# Fitting a nanobody to the loops of a dehydratase

An aspartate sits between two glycines in a loop of 3-hydroxyacyl-[acyl-carrier-protein] dehydratase from Actinomycetes. With no side chains on its immediate neighbours, it is a conspicuous landmark on the surface approached here by a 119-residue nanobody. All the structures and binding effects that follow came from computation, and none was measured.

Target sequence: MTQLDRVESLVEGERATAVRHVPHTLQVFESHFPRFPVLPGVMIIEDLVEVANLVLGDGPWRLAGASRVRYRHFVRPGDVLRLDVDVTSRSAGTATCTATAKVDGRTVTTVRTLSLHRVETGEFL

Starting nanobody: EVQLVESGGGLVKPGGSLRLSCAASGFTFSLYIMAWFRQAPGKEREFVSKILSDGNTKYADSVKGRFTISRDNAKNSLYLQMNSLRAEDTAVYYCARLQWFYGRVLPIWGQGTLVTVSS

Computed backbone of the complex, before any changes:
Amino acid sequence: MTQLDRVESLVEGERATAVRHVPHTLQVFESHFPRFPVLPGVMIIEDLVEVANLVLGDGPWRLAGASRVRYRHFVRPGDVLRLDVDVTSRSAGTATCTATAKVDGRTVTTVRTLSLHRVETGEFL
Amino acid sequence: EVQLVESGGGLVKPGGSLRLSCAASGFTFSLYIMAWFRQAPGKEREFVSKILSDGNTKYADSVKGRFTISRDNAKNSLYLQMNSLRAEDTAVYYCARLQWFYGRVLPIWGQGTLVTVSS
């Protein structure tokens, strides 16, 4: 599975910036699309959710919904995603964030509302 | 820098009590699940108890009814009240901050405090 390469900044409970490299070897590029490999938007959303989990702290937090998602540019093999998540609201079991992804300083994805809910799990380590 | 410092361990007779403390710094304590684990000689580190940011608690079956976890967010402190201690409770006890990350729990550990229960 994919993993964030590094955390650039973290203000706990408020916002974070993280970096993720898009490897050429991802299996998804064999089918999406053979002549024009593009990282699926759902994978970008998954990465943003992982950044949200870093910010929120007391997880796991799972995607409940995303609204006003705009994919402004394709993300291709070899790109380096800069992922920004800002918490806009939080309660005991729900949270909302705004999120952006950039490549080379250019915005490639924006999410006006990234909604999350905390999932109870009894298993640790 | 995240730091967790345990205290309160020692030698106690079976049936006795101890209270462990963990002083936390370097992070926003109230946002995280905090936990106690223990490791007996020659064994794997095992879960004892956790307390969520909302105050909900969970316990391993082996300590339920005898141990009580609590937290004081104003003092950045985690506690474990251990009653009715038994020889099998002998272990190094670790304070942990738990965080979920990419399908795994990522603990940050304290140094540990030794609890010895013997006659």

Residues are numbered sequentially along each chain, without an antibody numbering scheme. In the starting model, the binder's first recognition loop, CDR1, lay against target E12, G57 and that aspartate, D58. CDR2 met target D58 and R118, while CDR3 stretched from the target's N-terminus across a helix to its tail residues F124 and L125. Each step changed the best design so far, the incumbent, and was judged against it.

## CDR3 at the target's N-terminus

The first step, Y102Q, yielded a binder predicted to be tighter than the start. The tyrosine had rested against target T2, Q3, L4 and E50. Glutamine kept the L4 contact and the backbone hydrogen bond to E50, and added a hydrogen bond to the backbone of L4. Binder F37 also picked up target F124. These gains may have outweighed the lost packing, and Q102 was carried forward.

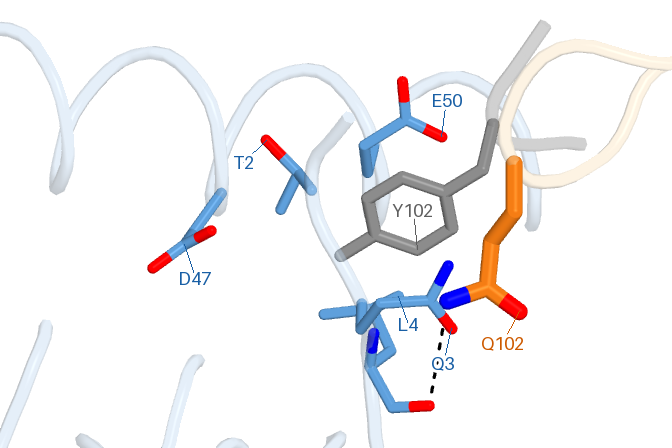
Y102Q beside target T2, Q3, L4 and E50, with the old side chain in gray, the new one in orange and target residues in blue. The close-ups each come from a single predicted structure, whose polar contacts are dashed; only those that persist from model to model count as bonds in the text.

## CDR1 and CDR2 around target E12 and D58

The Y32G form performed far worse than the incumbent in the predictions. Binder Y32 had hydrogen-bonded to target E12 while lying against both E12 and G57. With glycine there, the binder could not be placed reliably. Removing the side chain probably both emptied that space and made CDR1 more flexible.

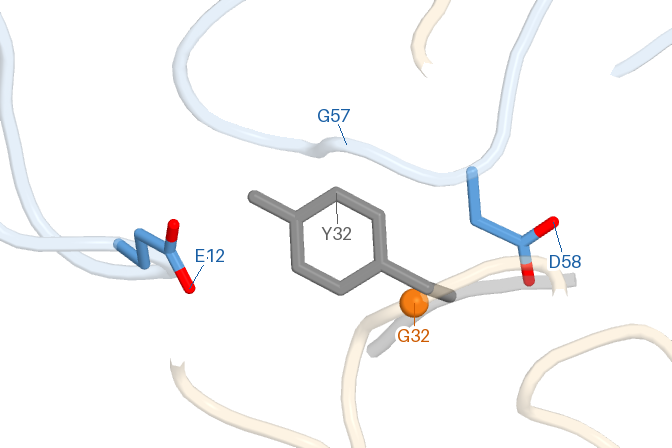
Y32G beside target E12, G57 and D58.

When S53N was introduced, predicted binding weakened. Like the serine, asparagine touched target D58 and hydrogen-bonded to it, so the contacts did not explain the loss. The larger amide may simply have been harder to accommodate.

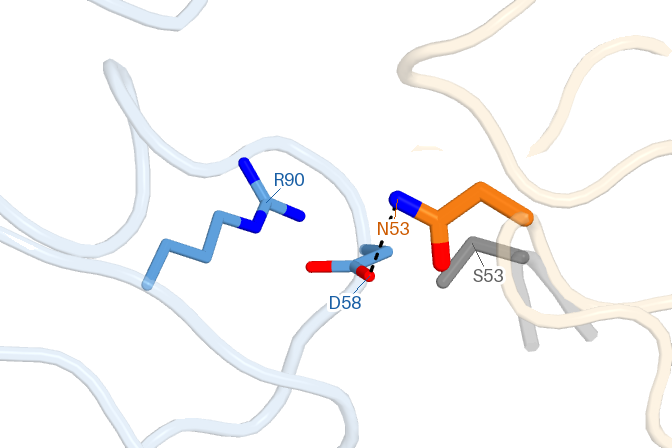
S53N with target D58 and R90.

Applying L52Q, S53N and P107A together gave a binder expected to be looser. Position 52 still only grazed the target, and the new asparagine bonded to target R118 as well as D58. Alanine lost the proline's contact with target F124, which also traded binder F37 for I33. S53N had already hurt alone, so the part played by the other two changes remained unclear.

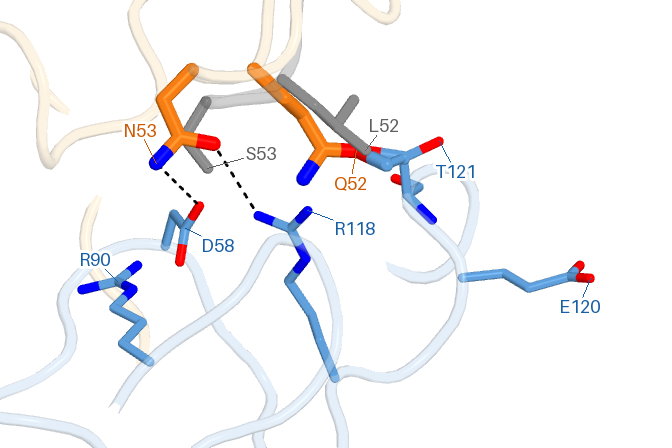
S53N and L52Q among target D58, R90, R118 and E120.

The variant carrying S53L, R97Q and P107A fared far worse than the incumbent in the calculations. No dependable bound arrangement emerged. Leucine lacks the hydroxyl that serine had offered target D58, and the proline that had touched target F124 was gone too. Binder R97 had made no lasting target contact, but any of the three changes could have contributed.

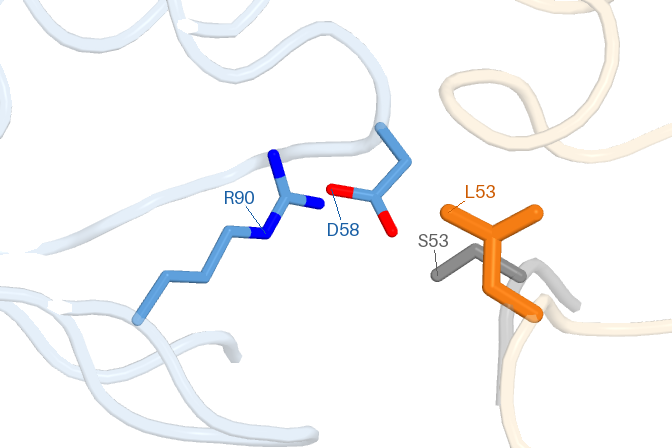
S53L, laid onto the earlier design's pose, near target D58 and R90.

With I33L in place, modelled binding stayed about the same. Leucine still leaned on target D58 and also reached L125. Binder L31 gained a backbone hydrogen bond with D58, while binder S53 lost its packing there. Swapping one greasy shape for another seemed only to shuffle contacts, and the incumbent kept I33.

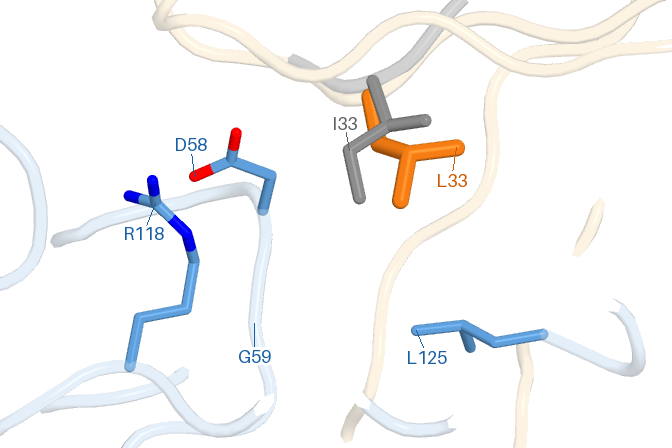
I33L with target D58, G59, R118 and L125.

## The CDRs along the helix and its adjoining loop

F27Y, Y32H and F101W together produced a looser predicted binder. Position 27 remained at the fringe of target E12. Histidine preserved the hydrogen bond to E12 but no longer packed against it. Tryptophan added target V7 to the phenylalanine's partners, L4 and L54, and binder F37 lost target F124. The wider hydrophobic reach was not enough to carry the combination, though no single change could be blamed.

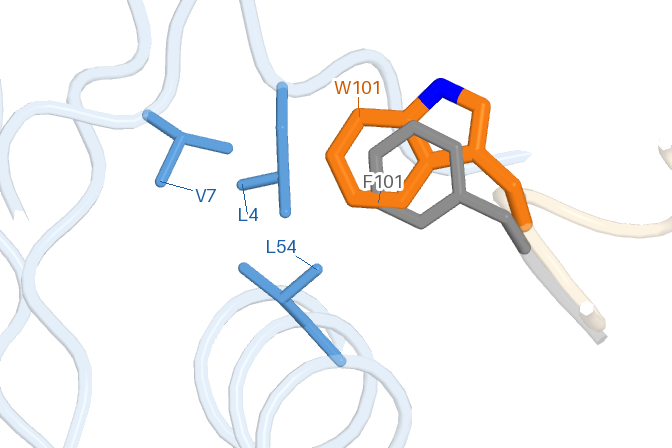
F101W against target L4, V7 and L54.

The W100I form was predicted to perform far worse than the incumbent. The tryptophan had spread across target N53, G59, P60 and T121, and without it the model found no convincing placement. Glycine and proline offer a shallow surface suited to a broad, flat ring, which a short branched side chain probably could not cover.

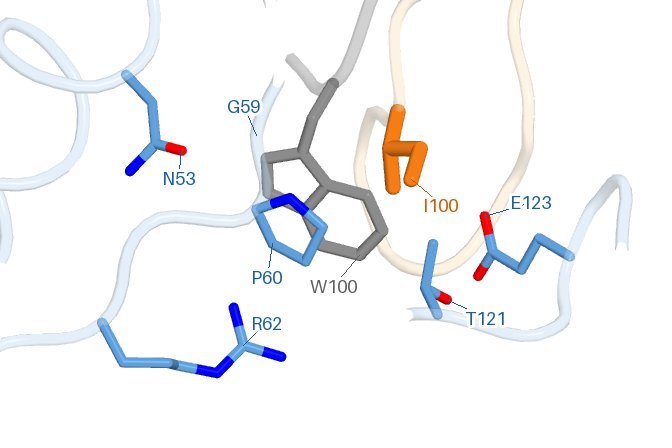
W100I, superimposed on the earlier design's pose, with target N53, G59, P60 and T121.

When I33T, L52D and F101L were introduced, predicted binding improved. Threonine replaced a nonpolar contact with target D58 by hydrogen bonds from both side chain and backbone. Aspartate formed a salt bridge with target R118, which the old leucine had only brushed. L101 lay against target N53 and L54, giving up L4.

Elsewhere, binder S53 exchanged its packing on target D58 for added hydrogen bonds to R90 and R118, and binder F47 met target F124. A polar network matched to these charged residues was a plausible reason for the gain, but the credit belonged to the trio. All three joined Q102 in the new incumbent.

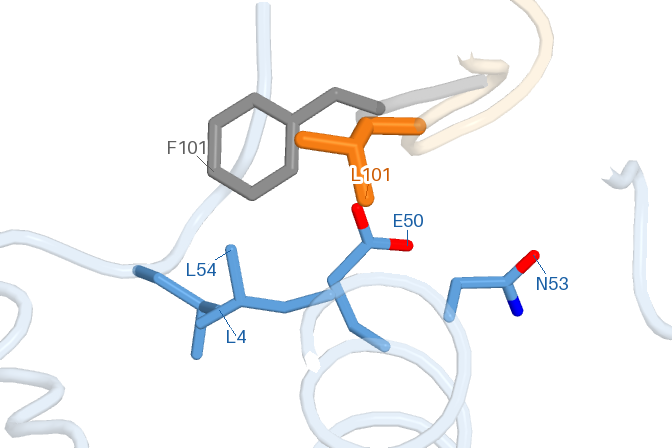
F101L beside target L4, E50, N53 and L54.

K58M, Q99L and V105A, applied to that design, yielded a binder computed to be looser. Methionine settled against target E120, and alanine still reached target F124. Binder Q99 had hydrogen-bonded to the backbone of target N53 and L54, whereas leucine could only rest against L54. Binder W100 also lost a backbone bond to target D58. The missing hydrogen bonds were reasonable suspects, although the changes were not tested separately.

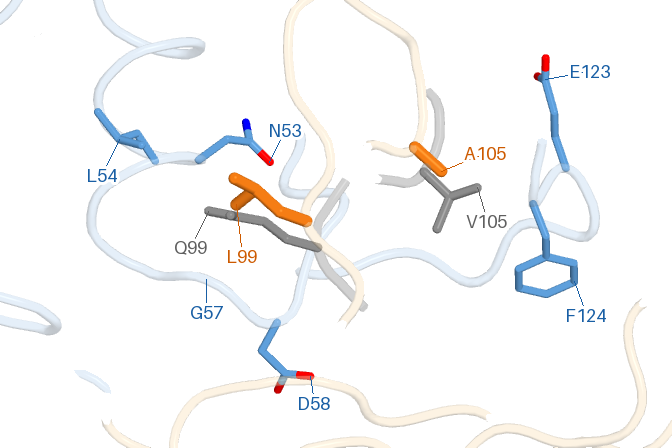
Q99L and V105A with target N53, L54, G57 and F124.

The L101Q form did worse than the incumbent in the predictions. Glutamine gave up the leucine's contacts with target N53 and L54 and merely skimmed E50. Binder Q99 also lost its bond to target L54 and its contact with G57, although binder L31 gained a backbone bond to target D58. This face of the helix appeared to prefer a hydrophobic partner.

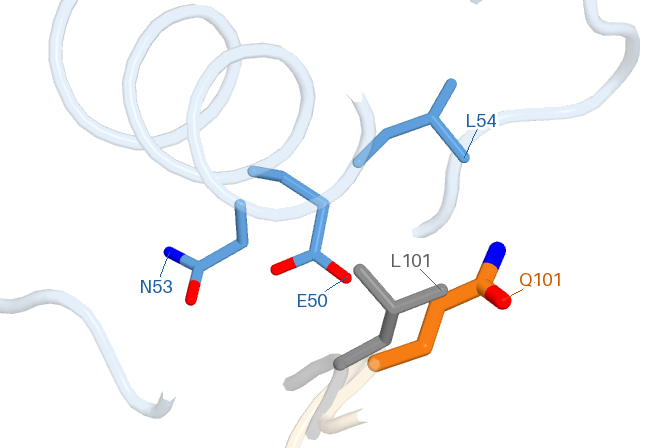
L101Q near target E50, N53 and L54.

## CDR2 beside target R90 and R118

Once S53E was introduced, predicted binding weakened sharply. The serine had been hydrogen-bonding to target D58, R90 and R118, and the glutamate variant had no trustworthy docked position. Two arginines might seem to invite an acid, but this one would also bring extra bulk and a like charge next to D58. Together with the asparagine and leucine variants, it suggested a site with room only for something small.

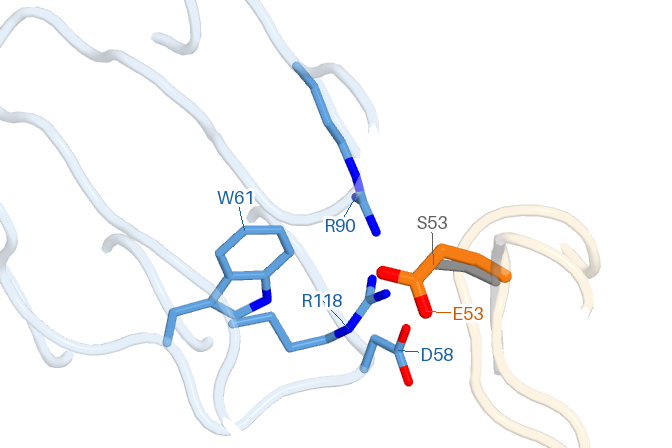
S53E, laid onto the earlier design's pose, among target D58, W61, R90 and R118.

## CDR3 beside target Q3 and L4

Q102Y yielded a tighter predicted binder and became the incumbent. In this background, glutamine had been contacting only target E50, without its earlier bond to L4. Tyrosine kept the backbone bond to E50 and lay against target Q3 and L4. This reversed the first step, perhaps because L101, unlike the phenylalanine before it, left L4 uncovered. The better residue at a position can depend on its neighbours.

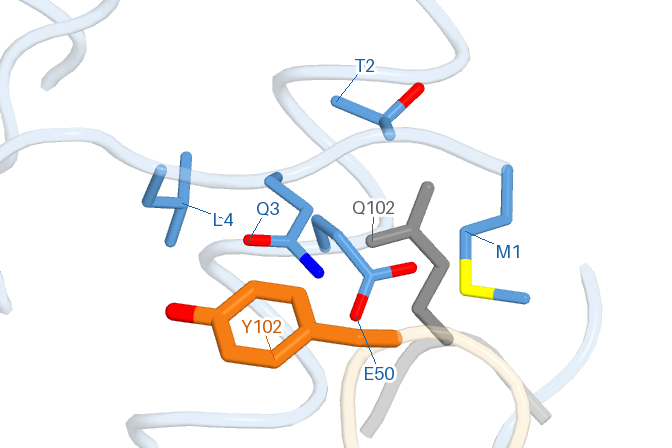
Q102Y with target M1, T2, Q3, L4 and E50.

## The rim around target E12

The form with T28Y, L31S and N56D performed far worse than the incumbent in the calculations. Tyrosine lost the threonine's side-chain hydrogen bond to target E12. Serine gave up the leucine's packing on E12 and backbone bond to target R90, bonding to the D58 backbone instead. Position 56 lost its faint touch on target R118, and binder Q99 and W100 shed contacts too. The damage was widespread and could not be assigned to one change.

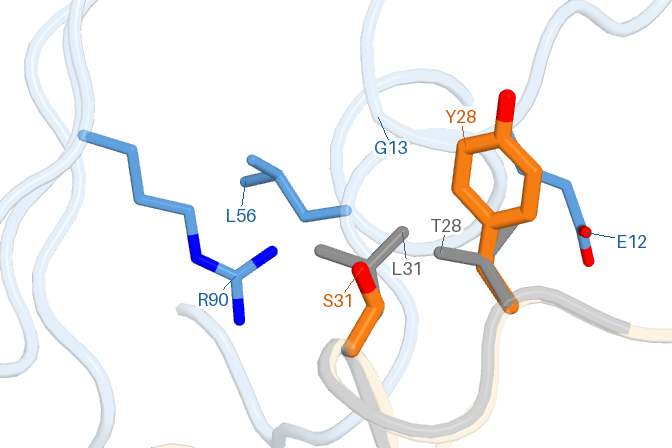
L31S and T28Y near target E12, G13, L56 and R90.

With R97A introduced, expected binding fell steeply. The arginine had scarcely reached target E12, yet the alanine variant could not be docked with confidence, so direct contacts did not account for the result. R97 may have braced the base of CDR3 or supplied helpful positive charge near an acidic surface.

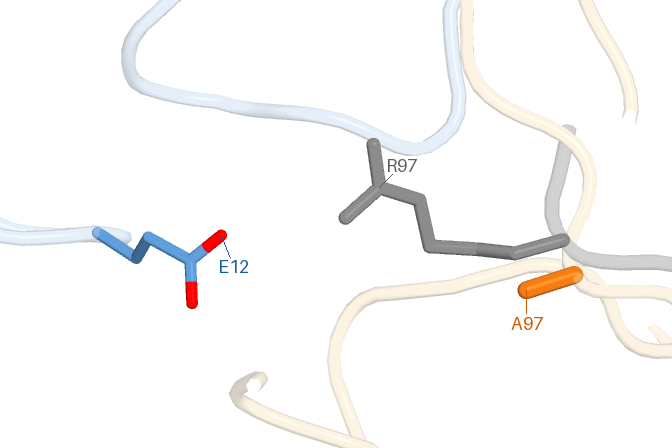
R97A with target E12.

## The whole interface

The best design overall was the incumbent left by Q102Y. It differed from the start by I33T, L52D and F101L, and was predicted to bind far better.

Final nanobody: EVQLVESGGGLVKPGGSLRLSCAASGFTFSLYTMAWFRQAPGKEREFVSKIDSDGNTKYADSVKGRFTISRDNAKNSLYLQMNSLRAEDTAVYYCARLQWLYGRVLPIWGQGTLVTVSS

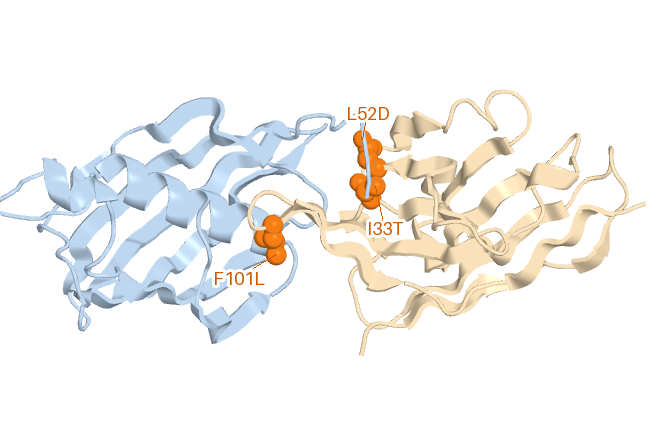
The final complex, with the target in pale blue, the binder in pale orange and side chains that differ from the start as orange spheres.

The predictions favored a binder that met target D58, R90 and R118 with compact polar residues: T33 and S53 for hydrogen bonds, and D52 and D54 for salt bridges to R118. Binder T28 and Y32 held target E12, with R97 nearby. In CDR3, the preferred pattern was a hydrogen-bonding amide at 99, a broad aromatic at 100, a hydrophobic residue at 101 and, alongside leucine there, tyrosine at 102. Binder F37, F47, V105, P107 and W109 gave target F124 and L125 a nonpolar surface to rest on.

The predictions disfavored enlarging binder S53, stripping the rings from Y32 or W100, making position 101 polar, and trimming R97 just because it hardly touched the target.